# Editing an antibody Fv against a Roseivivax PepSY protein

The target was a PepSY domain-containing protein from Roseivivax, possibly a single domain of it. All structures and binding effects here are model predictions, and experiments might show otherwise.

Target sequence: MTRSALAALLAALCPVPASAQQDASRPETGRADIVRIMDVLAGIRCEIAPDDIEPTRSGYALHDVLCPDGRYEIVLDDSLQITDRRRQ

Starting antibody: VH: EVHLVESGGALVKPGGSLKLSCAASGFIFSITKLSWVRQTPDKRLEWVATIRQGEENTYYPDSVKGQFTISRDNAKNTLYLQMSSLKSEDTAMYYCSIREFGGKDYWGQGTSVTVSS VL: DVLMTQTPLSLPVSLGDQASISCKSSQSLLSSDGKRYLEWYLQKPGQSPKLLVYKVSTRASGVPDRFSGSGSGTDFTLKISRVEAEDLGTYYCFQRRLETRAFGGGTKLEIK

This is the structural model for those sequences.
């Protein structure tokens, strides 16, 4: 048995993590994400409709957010943390 | 699959009242903005009411404010339009409509309201 | 209330022509955050209206790329680069900024 046969077996046994390399370009905003965003806003007594949620490269832009003291434009990062808040 | 089915359209006399319904399925009703839009015989489209998930958050154009009342029953997945003091200019096809995430737009087939003596 | 004025009211074309439809609002539709709330609908005979374009220039799902929207503030345009028979019908612009909603008067695209 040659050392090259063992190297070939080791290369064949290493799974290529090709599926992990698509994370940066996946703009998949599913219903679960929509509900989480709405729950974050409900926690601060604000309301948004699903069609006002805009995915961005770095998170979400939230439009026409109705809060007790007015209407807002809100920016979330990918962790659903508020990074900008602007009264309309 | 989203379904919106309007009902309750009728022939009514001027000054009368009518309540329209929109039965909904295929989406999460309780979190969705819901609207009524009418198309008059001359093919003009007119928005007549919108309700947010907070049921007190209702909006109307001046032309029907105080005359129409939009409401929702989340337990029955049903949207309503209460119309009163009906006039001939309220004659139209009445549609319910929604907008889902991603620009997905849905309209029912409409229910016909005719106001005539 | 915001008035939406469409021109022309009727647009006769030959198949394969470019078509252009104008919509003007009586007030700016640009919000303080730069957001644009102008949409276009197509209604074919015997059907309910269907969304073609939203946020001024974003095509709805399944809408061919021969449709393009543009404009800002008060002046908006829908263009069809090569008209096909399935494009015939009445086009409506629509504004949904904040609490106000209004349709334009419509533009009938028809074969001359």
């Amino acid at each position: 048995m040659t050392r090259s046969a063992l190297a070939a077996l080791l290369a064949a046994l290493c799974p290529v993590p090709a599926s992990a390399q698509q994370d940066a370009s996946r703009p998949e905003t599913g219903r679960a994400d929509i509900v989480r965003i709405m729950d974050v806003l409900a926690g601060i007594r604000c309301e948004i409709a699903p069609d006002d949620i805009e995915p961005t490269r770095s998170g979400y832009a939230l439009h026409d957010v109705l809060c007790p003291d007015g209407r807002y434009e809100i920016v979330l990062d990918d962790s659903l943390q508020i990074t900008d808040r602007r009264r309309q | 699959e989203v379904h919106l089915v309007e009902s309750g359209g009728a022939l009514v006399k001027p000054g009368g009242s009518l309540k329209l319904s929109c039965a909904a399925s295929g989406f999460i009703f309780s979190i969705t903005k819901l609207s009524w839009v009418r198309q008059t015989p001359d093919k003009r489209l007119e928005w007549v009411a919108t309700i947010r998930q907070g049921e007190e958050n209702t909006y109307y154009p001046d032309s029907v404010k105080g005359q129409f009342t939009i409401s929702r029953d989340n337990a029955k997945n049903t949207l309503y339009l209460q119309m009163s003091s009906l006039k001939s200019e309220d004659t139209a096809m009445y549609y319910c409509s929604i907008r889902e995430f991603g620009g997905k737009d849905y309209w029912g087939q409409g229910t016909s309201v005719t106001v005539s003596s | 209330d915001v008035l939406m004025t469409q021109t022309p009211l009727s647009l006769p074309v030959s198949l394969g022509d470019q078509a252009s439809i104008s919509c003007k609002s009586s007030q700016s539709l640009l919000s303080s955050d730069g957001k644009r709330y102008l949409e276009w609908y197509l209604q074919k005979p015997g059907q309910s209206p269907k969304l073609l374009v939203y946020k001024v220039s974003t095509r709805a799902s399944g809408v061919p790329d021969r449709f393009s929207g543009s404009g800002s503030g008060t002046d908006f345009t829908l263009k069809i680069s090569r008209v096909e028979a399935e494009d015939l019908g009445t086009y409506y612009c629509f504004q949904r900024r904040l609490e106000t909603r209004a349709f334009g008067g419509g533009t009938k695209l028809e074969i001359k």

Numbering is sequential along each chain, and residues given without a chain belong to the target.

The starting design met a largely acidic surface with basic side chains. Heavy-chain Lys33 and Arg52 formed salt bridges with Asp52, Asp64 and Glu47, while light-chain Lys35, Lys55 and Arg96 reached Glu54 and Asp51. Heavy-chain Ile31 and Phe101 covered a nonpolar patch around Ile34, Met38 and Pro50. Heavy-chain Tyr59 and light-chain Glu99 held Arg71.

Each step edited the running best, and replacements were carried forward only when predicted binding improved.

## Step 1: CDR-H3

The heavy chain received phenylalanine in place of Glu100, which paired with Arg31, and isoleucine in place of Phe101, which lay against Thr29, Ile34, Pro50, Ile53 and Pro55.

Carrying both, the binder was predicted to bind worse than the running best. The pose moved, the salt bridge vanished, and the isoleucine reached Ile34, Pro50 and Asp51. Lost charge pairing or reduced nonpolar coverage may have contributed.

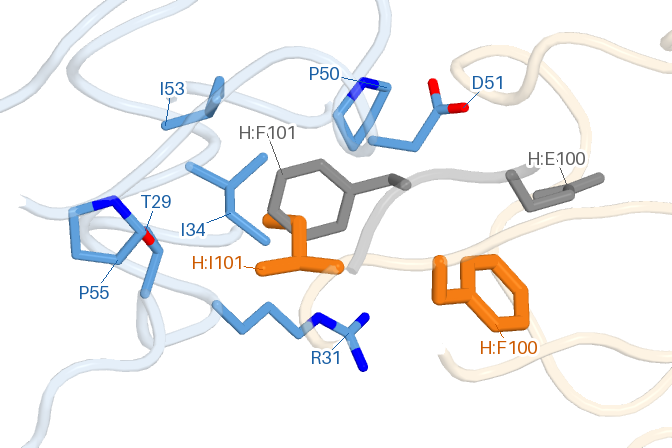
Heavy-chain replacements at Glu100 and Phe101 near Arg31, Ile34 and Pro50, with old side chains gray, new ones orange and target residues blue. The close-ups each come from a single predicted structure, whose polar contacts are dashed; the text follows the consensus of the predictions, so the two can differ.

## Step 2: CDR-H2

Arginine went in place of heavy-chain Gly54, whose backbone hydrogen-bonded to Glu47.

The change left predicted affinity essentially unaltered. The arginine only grazed Glu47, and heavy-chain Lys33 and Arg52 lost bonds to Asp64. A positive charge near an acid apparently offered little without forming a pair.

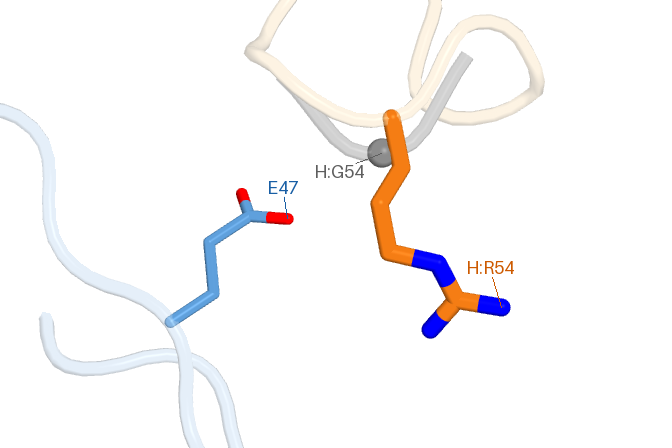
Arginine in place of heavy-chain Gly54, with Glu47.

## Step 3: CDR-H1, H3 and L3

Glutamine went in place of heavy-chain Ile28, serine in place of heavy-chain Arg99, and phenylalanine in place of light-chain Leu98. The arginine had rested on Asp51; the other two were peripheral.

So edited, the binder was expected to bind less strongly. The serine made no lasting contact, and the shifted pose put heavy-chain Glu100 against Asp51. Exchanging a positive neighbour for a negative one probably suited that aspartate poorly.

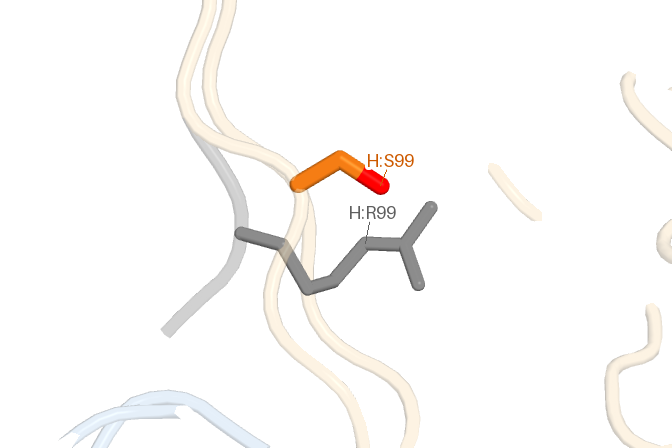
Serine in place of heavy-chain Arg99, the old binder overlaid on the new pose, with no target residue close enough to draw.

## Step 4: CDR-H2 and H3

The heavy chain took methionine in place of Gln53, glutamine in place of Glu100 and valine in place of Phe101. These had engaged Glu47 and the Ile48 backbone, Arg31, and the nonpolar patch, respectively.

The combination was computed to be roughly neutral for binding. The valine touched only Pro50, but the methionine lay along Glu47, Ile48 and Ala49, and light-chain Arg36 gained a hydrogen bond to the Asp51 backbone. Gains may have offset losses.

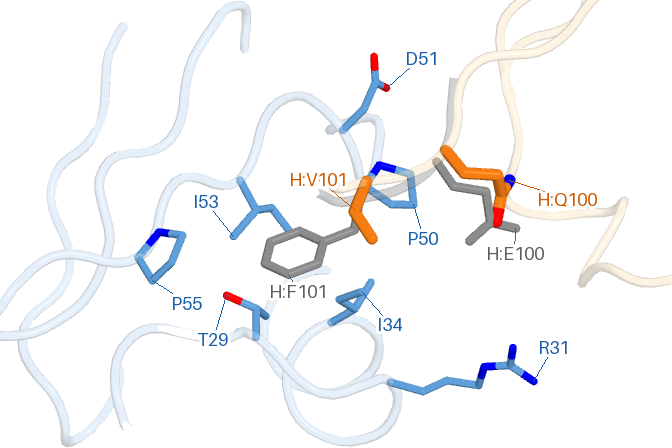
Heavy-chain replacements at Glu100 and Phe101, with Arg31, Ile34 and Pro50.

## Step 5: CDR-H1 and H3

Tyrosine went in place of heavy-chain Thr32, which had no stable contact, and glutamine in place of heavy-chain Glu100, the partner of Arg31.

This pair was predicted to outperform the running best and was kept. The tyrosine settled against Pro50, a good partner for an aromatic ring. The glutamine gave up the salt bridge but removed a negative charge near Asp51. Either replacement could have helped.

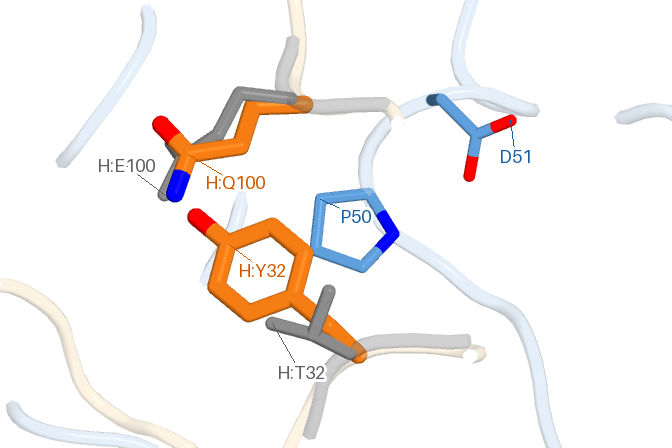
Heavy-chain replacements at Thr32 and Glu100 with Pro50 and Asp51, the old binder overlaid on the new pose.

## Step 6: CDR-H3

Asparagine went in place of heavy-chain Gly103, which made no consistent contact.

With it, the binder was predicted to bind better, and it became the running best. The contacts did not explain this: the asparagine also stayed clear of the target, and heavy-chain Lys33 and Arg52 lost some polar bonds. Replacing a flexible glycine may have steadied the loop.

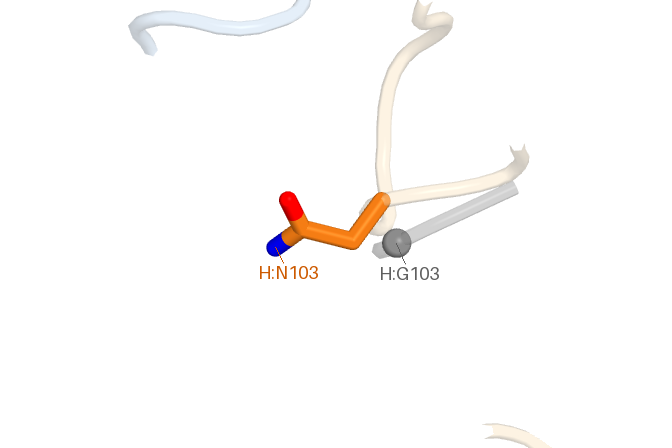
Asparagine in place of heavy-chain Gly103, the old binder overlaid on the new pose, with no target residue within drawing range.

## Step 7: CDR-H1, H2 and H3

The heavy chain received tyrosine in place of Ser30, tyrosine in place of Arg52 and arginine in place of Lys104. Only Arg52 had engaged the target, pairing with Glu47 and lying on Leu66 near Arg71.

The changes sharply decreased predicted affinity. Heavy-chain Tyr52 kept Leu66 and hydrogen-bonded to Asp64, while the other two remained out of contact. Losing the Glu47 salt bridge was a plausible cause.

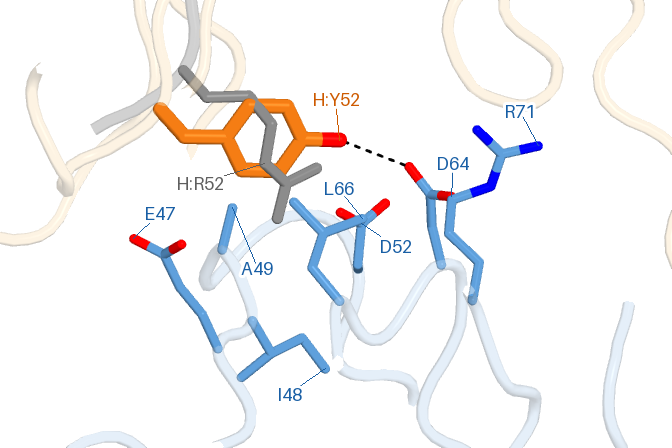
Tyrosine in place of heavy-chain Arg52, with Glu47, Asp64, Leu66 and Arg71.

## Step 8: CDR-H2, H3 and L3

Tryptophan went in place of heavy-chain Tyr59, tyrosine in place of heavy-chain Phe101, and lysine in place of light-chain Arg96. The originals had brushed Arg71, covered the nonpolar patch and paired with Asp51, respectively.

This variant was expected to bind less strongly. All three kept the same partners, leaving the decline unexplained. A hydroxyl on nonpolar surface, or lysine's more limited hydrogen bonding, might have cost something.

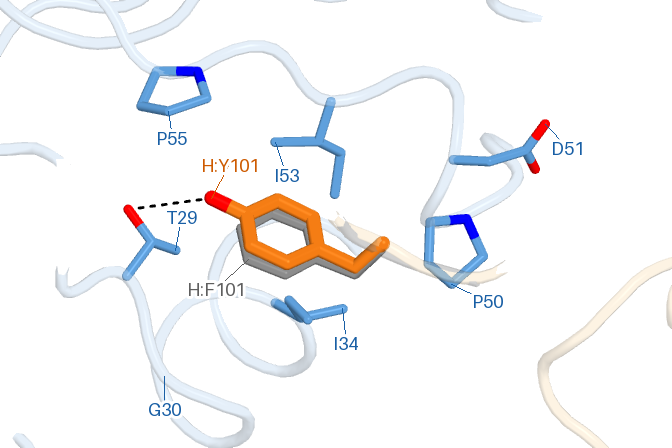
Tyrosine in place of heavy-chain Phe101, with Ile34, Pro50, Ile53 and Pro55.

## Step 9: CDR-H2

Lysine went in place of heavy-chain Arg52, the partner of Glu47 and Leu66.

The replacement was strongly unfavorable for predicted binding. The lysine lost both partners yet stayed near the like-charged Arg71; the pose moved, and heavy-chain Phe101 left Pro50. Charge alone was insufficient, suggesting that arginine's reach and flat guanidinium group mattered.

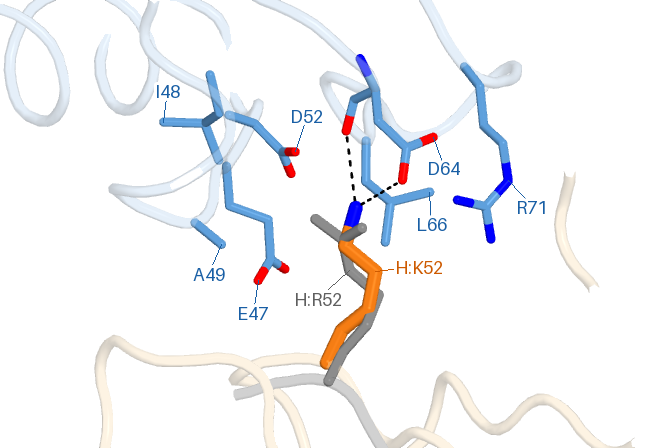
Lysine in place of heavy-chain Arg52, with Glu47, Asp64, Leu66 and Arg71.

## Step 10: CDR-H1, L2 and L3

Phenylalanine went in place of heavy-chain Tyr32, which lay on Pro50. The light chain took glycine in place of the noncontacting Ser61 and glutamate in place of Leu98, which skimmed Asp64, Arg71 and Gln88.

The set was predicted to fall far below the running best. It could not be placed reliably on the target, so repulsion between the new glutamate and Asp64 remained only a guess.

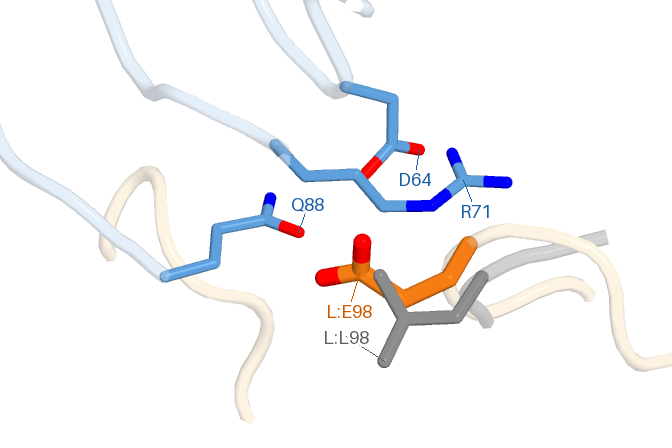
Glutamate in place of light-chain Leu98, overlaid on the earlier pose, with Asp64, Arg71 and Gln88.

## Step 11: CDR-H2 and H3

The heavy chain took arginine in place of Tyr59, which brushed Arg71, and arginine in place of the noncontacting Lys104.

The binder was predicted to bind much like the running best. In a shifted pose, the new arginines approached Arg71 and Arg31, while heavy-chain Arg52 regained bonds to Glu47 and Asp64. Those bonds may have balanced the repulsion.

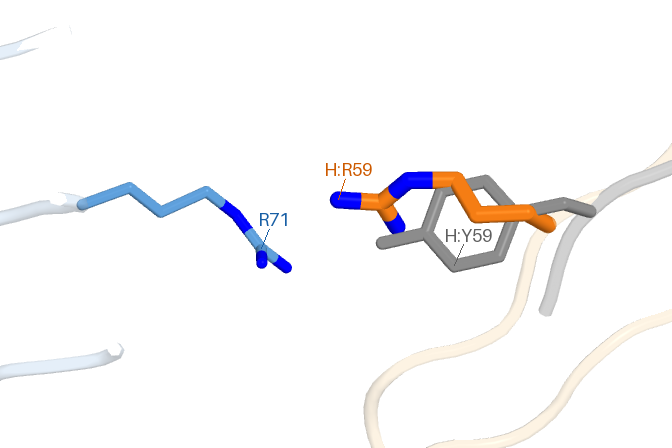
Arginine in place of heavy-chain Tyr59, with Arg71.

## Step 12: CDR-H1 and L1

Threonine went in place of heavy-chain Ile31, which touched Met38 and Pro50, and leucine in place of heavy-chain Lys33, which touched Ala49 and paired with Asp51 and Asp52. Alanine went in place of light-chain Ser32, loosely beside Glu73 and Arg86.

These changes decreased predicted affinity. The threonine kept only Met38, the leucine only Ala49, and the alanine nothing. Removing a positive charge from between two aspartates probably contributed.

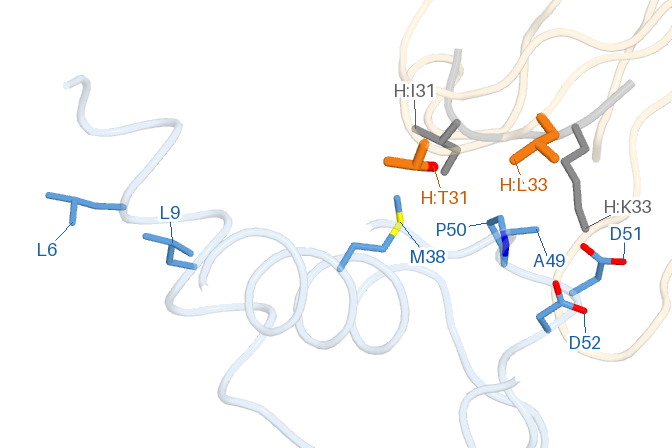
Heavy-chain replacements at Ile31 and Lys33, with Met38, Pro50, Asp51 and Asp52.

## Step 13: CDR-H3 and L1

Leucine went in place of heavy-chain Phe101, which covered Ile34, Pro50, Ile53 and Pro55, and arginine in place of light-chain Ser32, near Glu73 and Arg86.

So edited, the binder was expected to bind far less strongly. The leucine retained only Ile34, and the arginine lay against Gln88 without pairing with Glu73. Reduced packing may have hurt, but valine had been tolerated in step 4, so the arginine was also suspect.

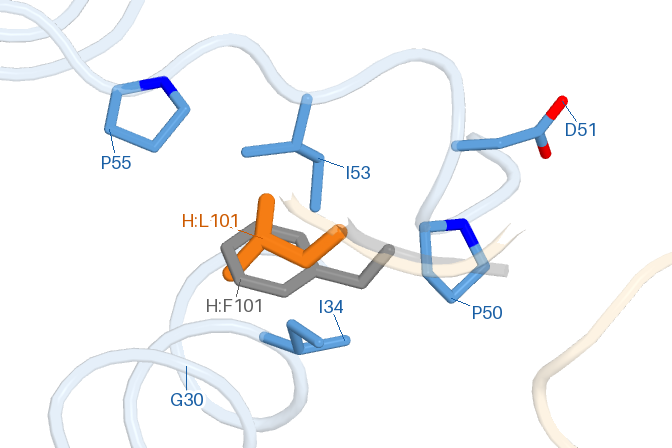
Leucine in place of heavy-chain Phe101, with Ile34, Pro50, Ile53 and Pro55.

## Step 14: CDR-H1

The heavy chain received tyrosine in place of the noncontacting Ser30 and leucine in place of Ile31, which touched Met38 and Pro50.

The pair was computed to be strongly unfavorable for binding. The leucine kept only Met38, a small change for so large a drop. The tyrosine touched nothing, but it had also featured in step 7 and may have disturbed the loop.

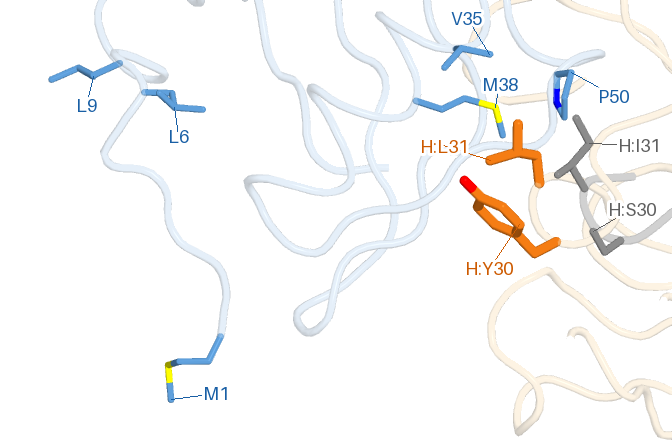
Heavy-chain replacements at Ser30 and Ile31, with Val35, Met38 and Pro50.

## Step 15: CDR-H1 and L3

Phenylalanine went in place of heavy-chain Ile31, on Met38 and Pro50. The light chain took alanine in place of the noncontacting Arg97 and aspartate in place of Glu99, which paired with Arg71 near Asp64.

This set was predicted to outperform the running best and was carried forward. The phenylalanine left Pro50 and spanned Val35 and Met38, while the aspartate preserved the salt bridge and the alanine stayed out of contact. A broad ring may have suited that nonpolar helix face, though it was never tested alone.

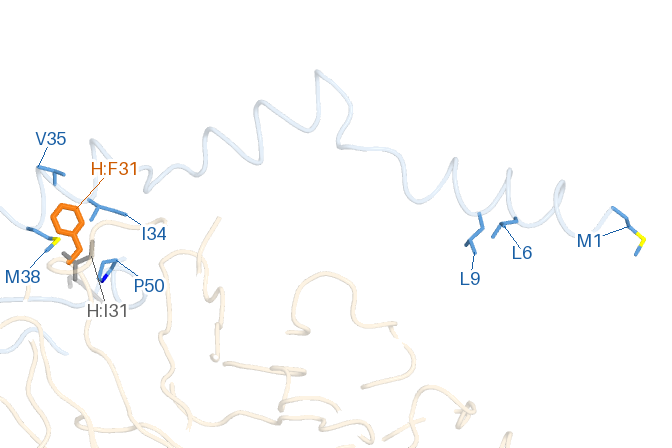
Phenylalanine in place of heavy-chain Ile31, with Val35, Met38 and Pro50.

## Step 16: CDR-L1, L2 and L3

The light chain received glycine in place of Ser32, now hydrogen-bonded to Glu73, aspartate in place of the noncontacting Thr58, and lysine in place of Arg96, paired with Asp51.

Carrying these, the binder was predicted to bind worse. The lysine kept its salt bridge, but the glycine lost Glu73 and light-chain Tyr37 lost Asp52. The missing hydrogen bonds offered a likely explanation.

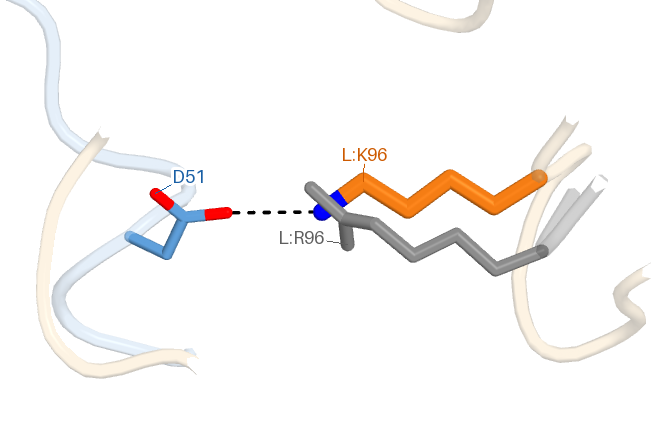
Lysine in place of light-chain Arg96, with Asp51.

## Step 17: CDR-H2, H3 and L1

Leucine went in place of heavy-chain Tyr59, hydrogen-bonded to Arg71, and methionine in place of heavy-chain Phe101, on Ile34 and Pro50. Glutamate went in place of light-chain Arg36, which engaged Asp52, His63 and the Asp51 backbone.

The changes greatly decreased predicted affinity. The methionine still covered the patch, but the leucine and glutamate lost their partners, and light-chain Tyr37 left Asp52. Charge reversal beside two aspartates seemed the likeliest cause.

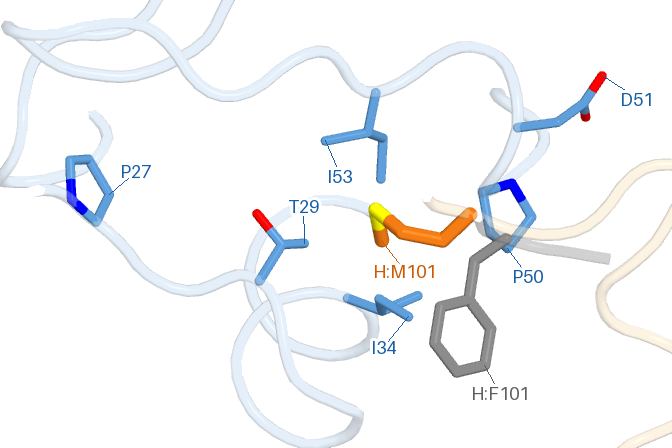
Methionine in place of heavy-chain Phe101, with Thr29, Ile34, Pro50 and Ile53.

## Step 18: CDR-H2 and L3

Alanine went in place of heavy-chain Gln53, which lay on Glu47 and hydrogen-bonded to the Ile48 backbone, and proline in place of the noncontacting light-chain Thr100.

This variant was expected to bind less strongly. The alanine scarcely reached Glu47, the pose moved, and light-chain contacts with Asp52 and Arg71 loosened. The alanine was perhaps too short, or the proline may have reshaped its loop.

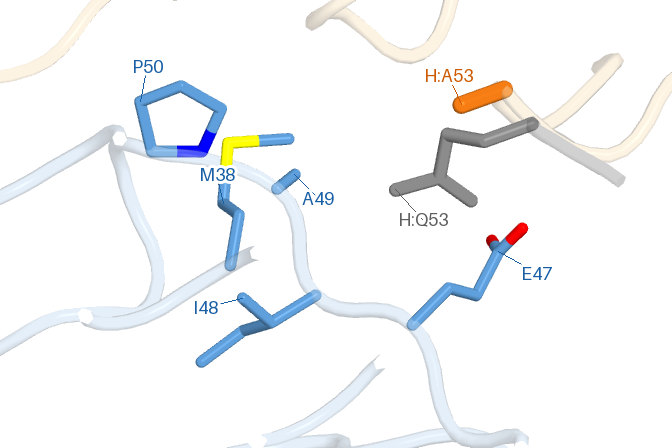
Alanine in place of heavy-chain Gln53, with Glu47, Ile48 and Ala49.

## The final design

The best design came from step 15. It carried heavy-chain Phe31, Tyr32, Gln100 and Asn103 with light-chain Ala97 and Asp99. Its modelled interface was confident, and its predicted binding far exceeded that of the start.

Final sequence: VH: EVHLVESGGALVKPGGSLKLSCAASGFIFSFYKLSWVRQTPDKRLEWVATIRQGEENTYYPDSVKGQFTISRDNAKNTLYLQMSSLKSEDTAMYYCSIRQFGNKDYWGQGTSVTVSS VL: DVLMTQTPLSLPVSLGDQASISCKSSQSLLSSDGKRYLEWYLQKPGQSPKLLVYKVSTRASGVPDRFSGSGSGTDFTLKISRVEAEDLGTYYCFQRALDTRAFGGGTKLEIK

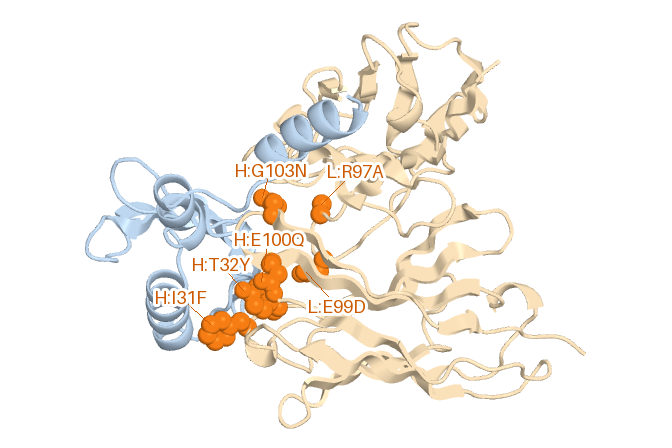
The final complex, with the target pale blue, the binder pale orange and side chains differing from the start as orange spheres.

## What the predictions favored

On the nonpolar patch, the predictions favored aromatic rings: heavy-chain Phe31 on Val35 and Met38, Tyr32 on Pro50, and Phe101 on Ile34 and Pro50. In the same chain, they preferred asparagine to glycine at 103 and accepted neutral glutamine at 100.

Around the acids, they favored basic side chains. The clearest case, tested alone, was heavy-chain Arg52, reaching Glu47 and Asp64 over Leu66. Evidence for heavy-chain Lys33 and Arg99 and light-chain Arg36 and Arg96, around Asp51 and Asp52, came from combined replacements.

At the edges, the favored design used hydrogen bonds from heavy-chain Gln53 to Ile48, light-chain Ser32 to Glu73 and light-chain Tyr37 to Asp52. Heavy-chain Tyr59 and an acid at light-chain 99 held Arg71.

The predictions argued against lysine or tyrosine at heavy-chain 52 and, less directly, against tyrosine at heavy-chain 30, lysine at light-chain 96, and removing or reversing positive charge beside Asp51 and Asp52.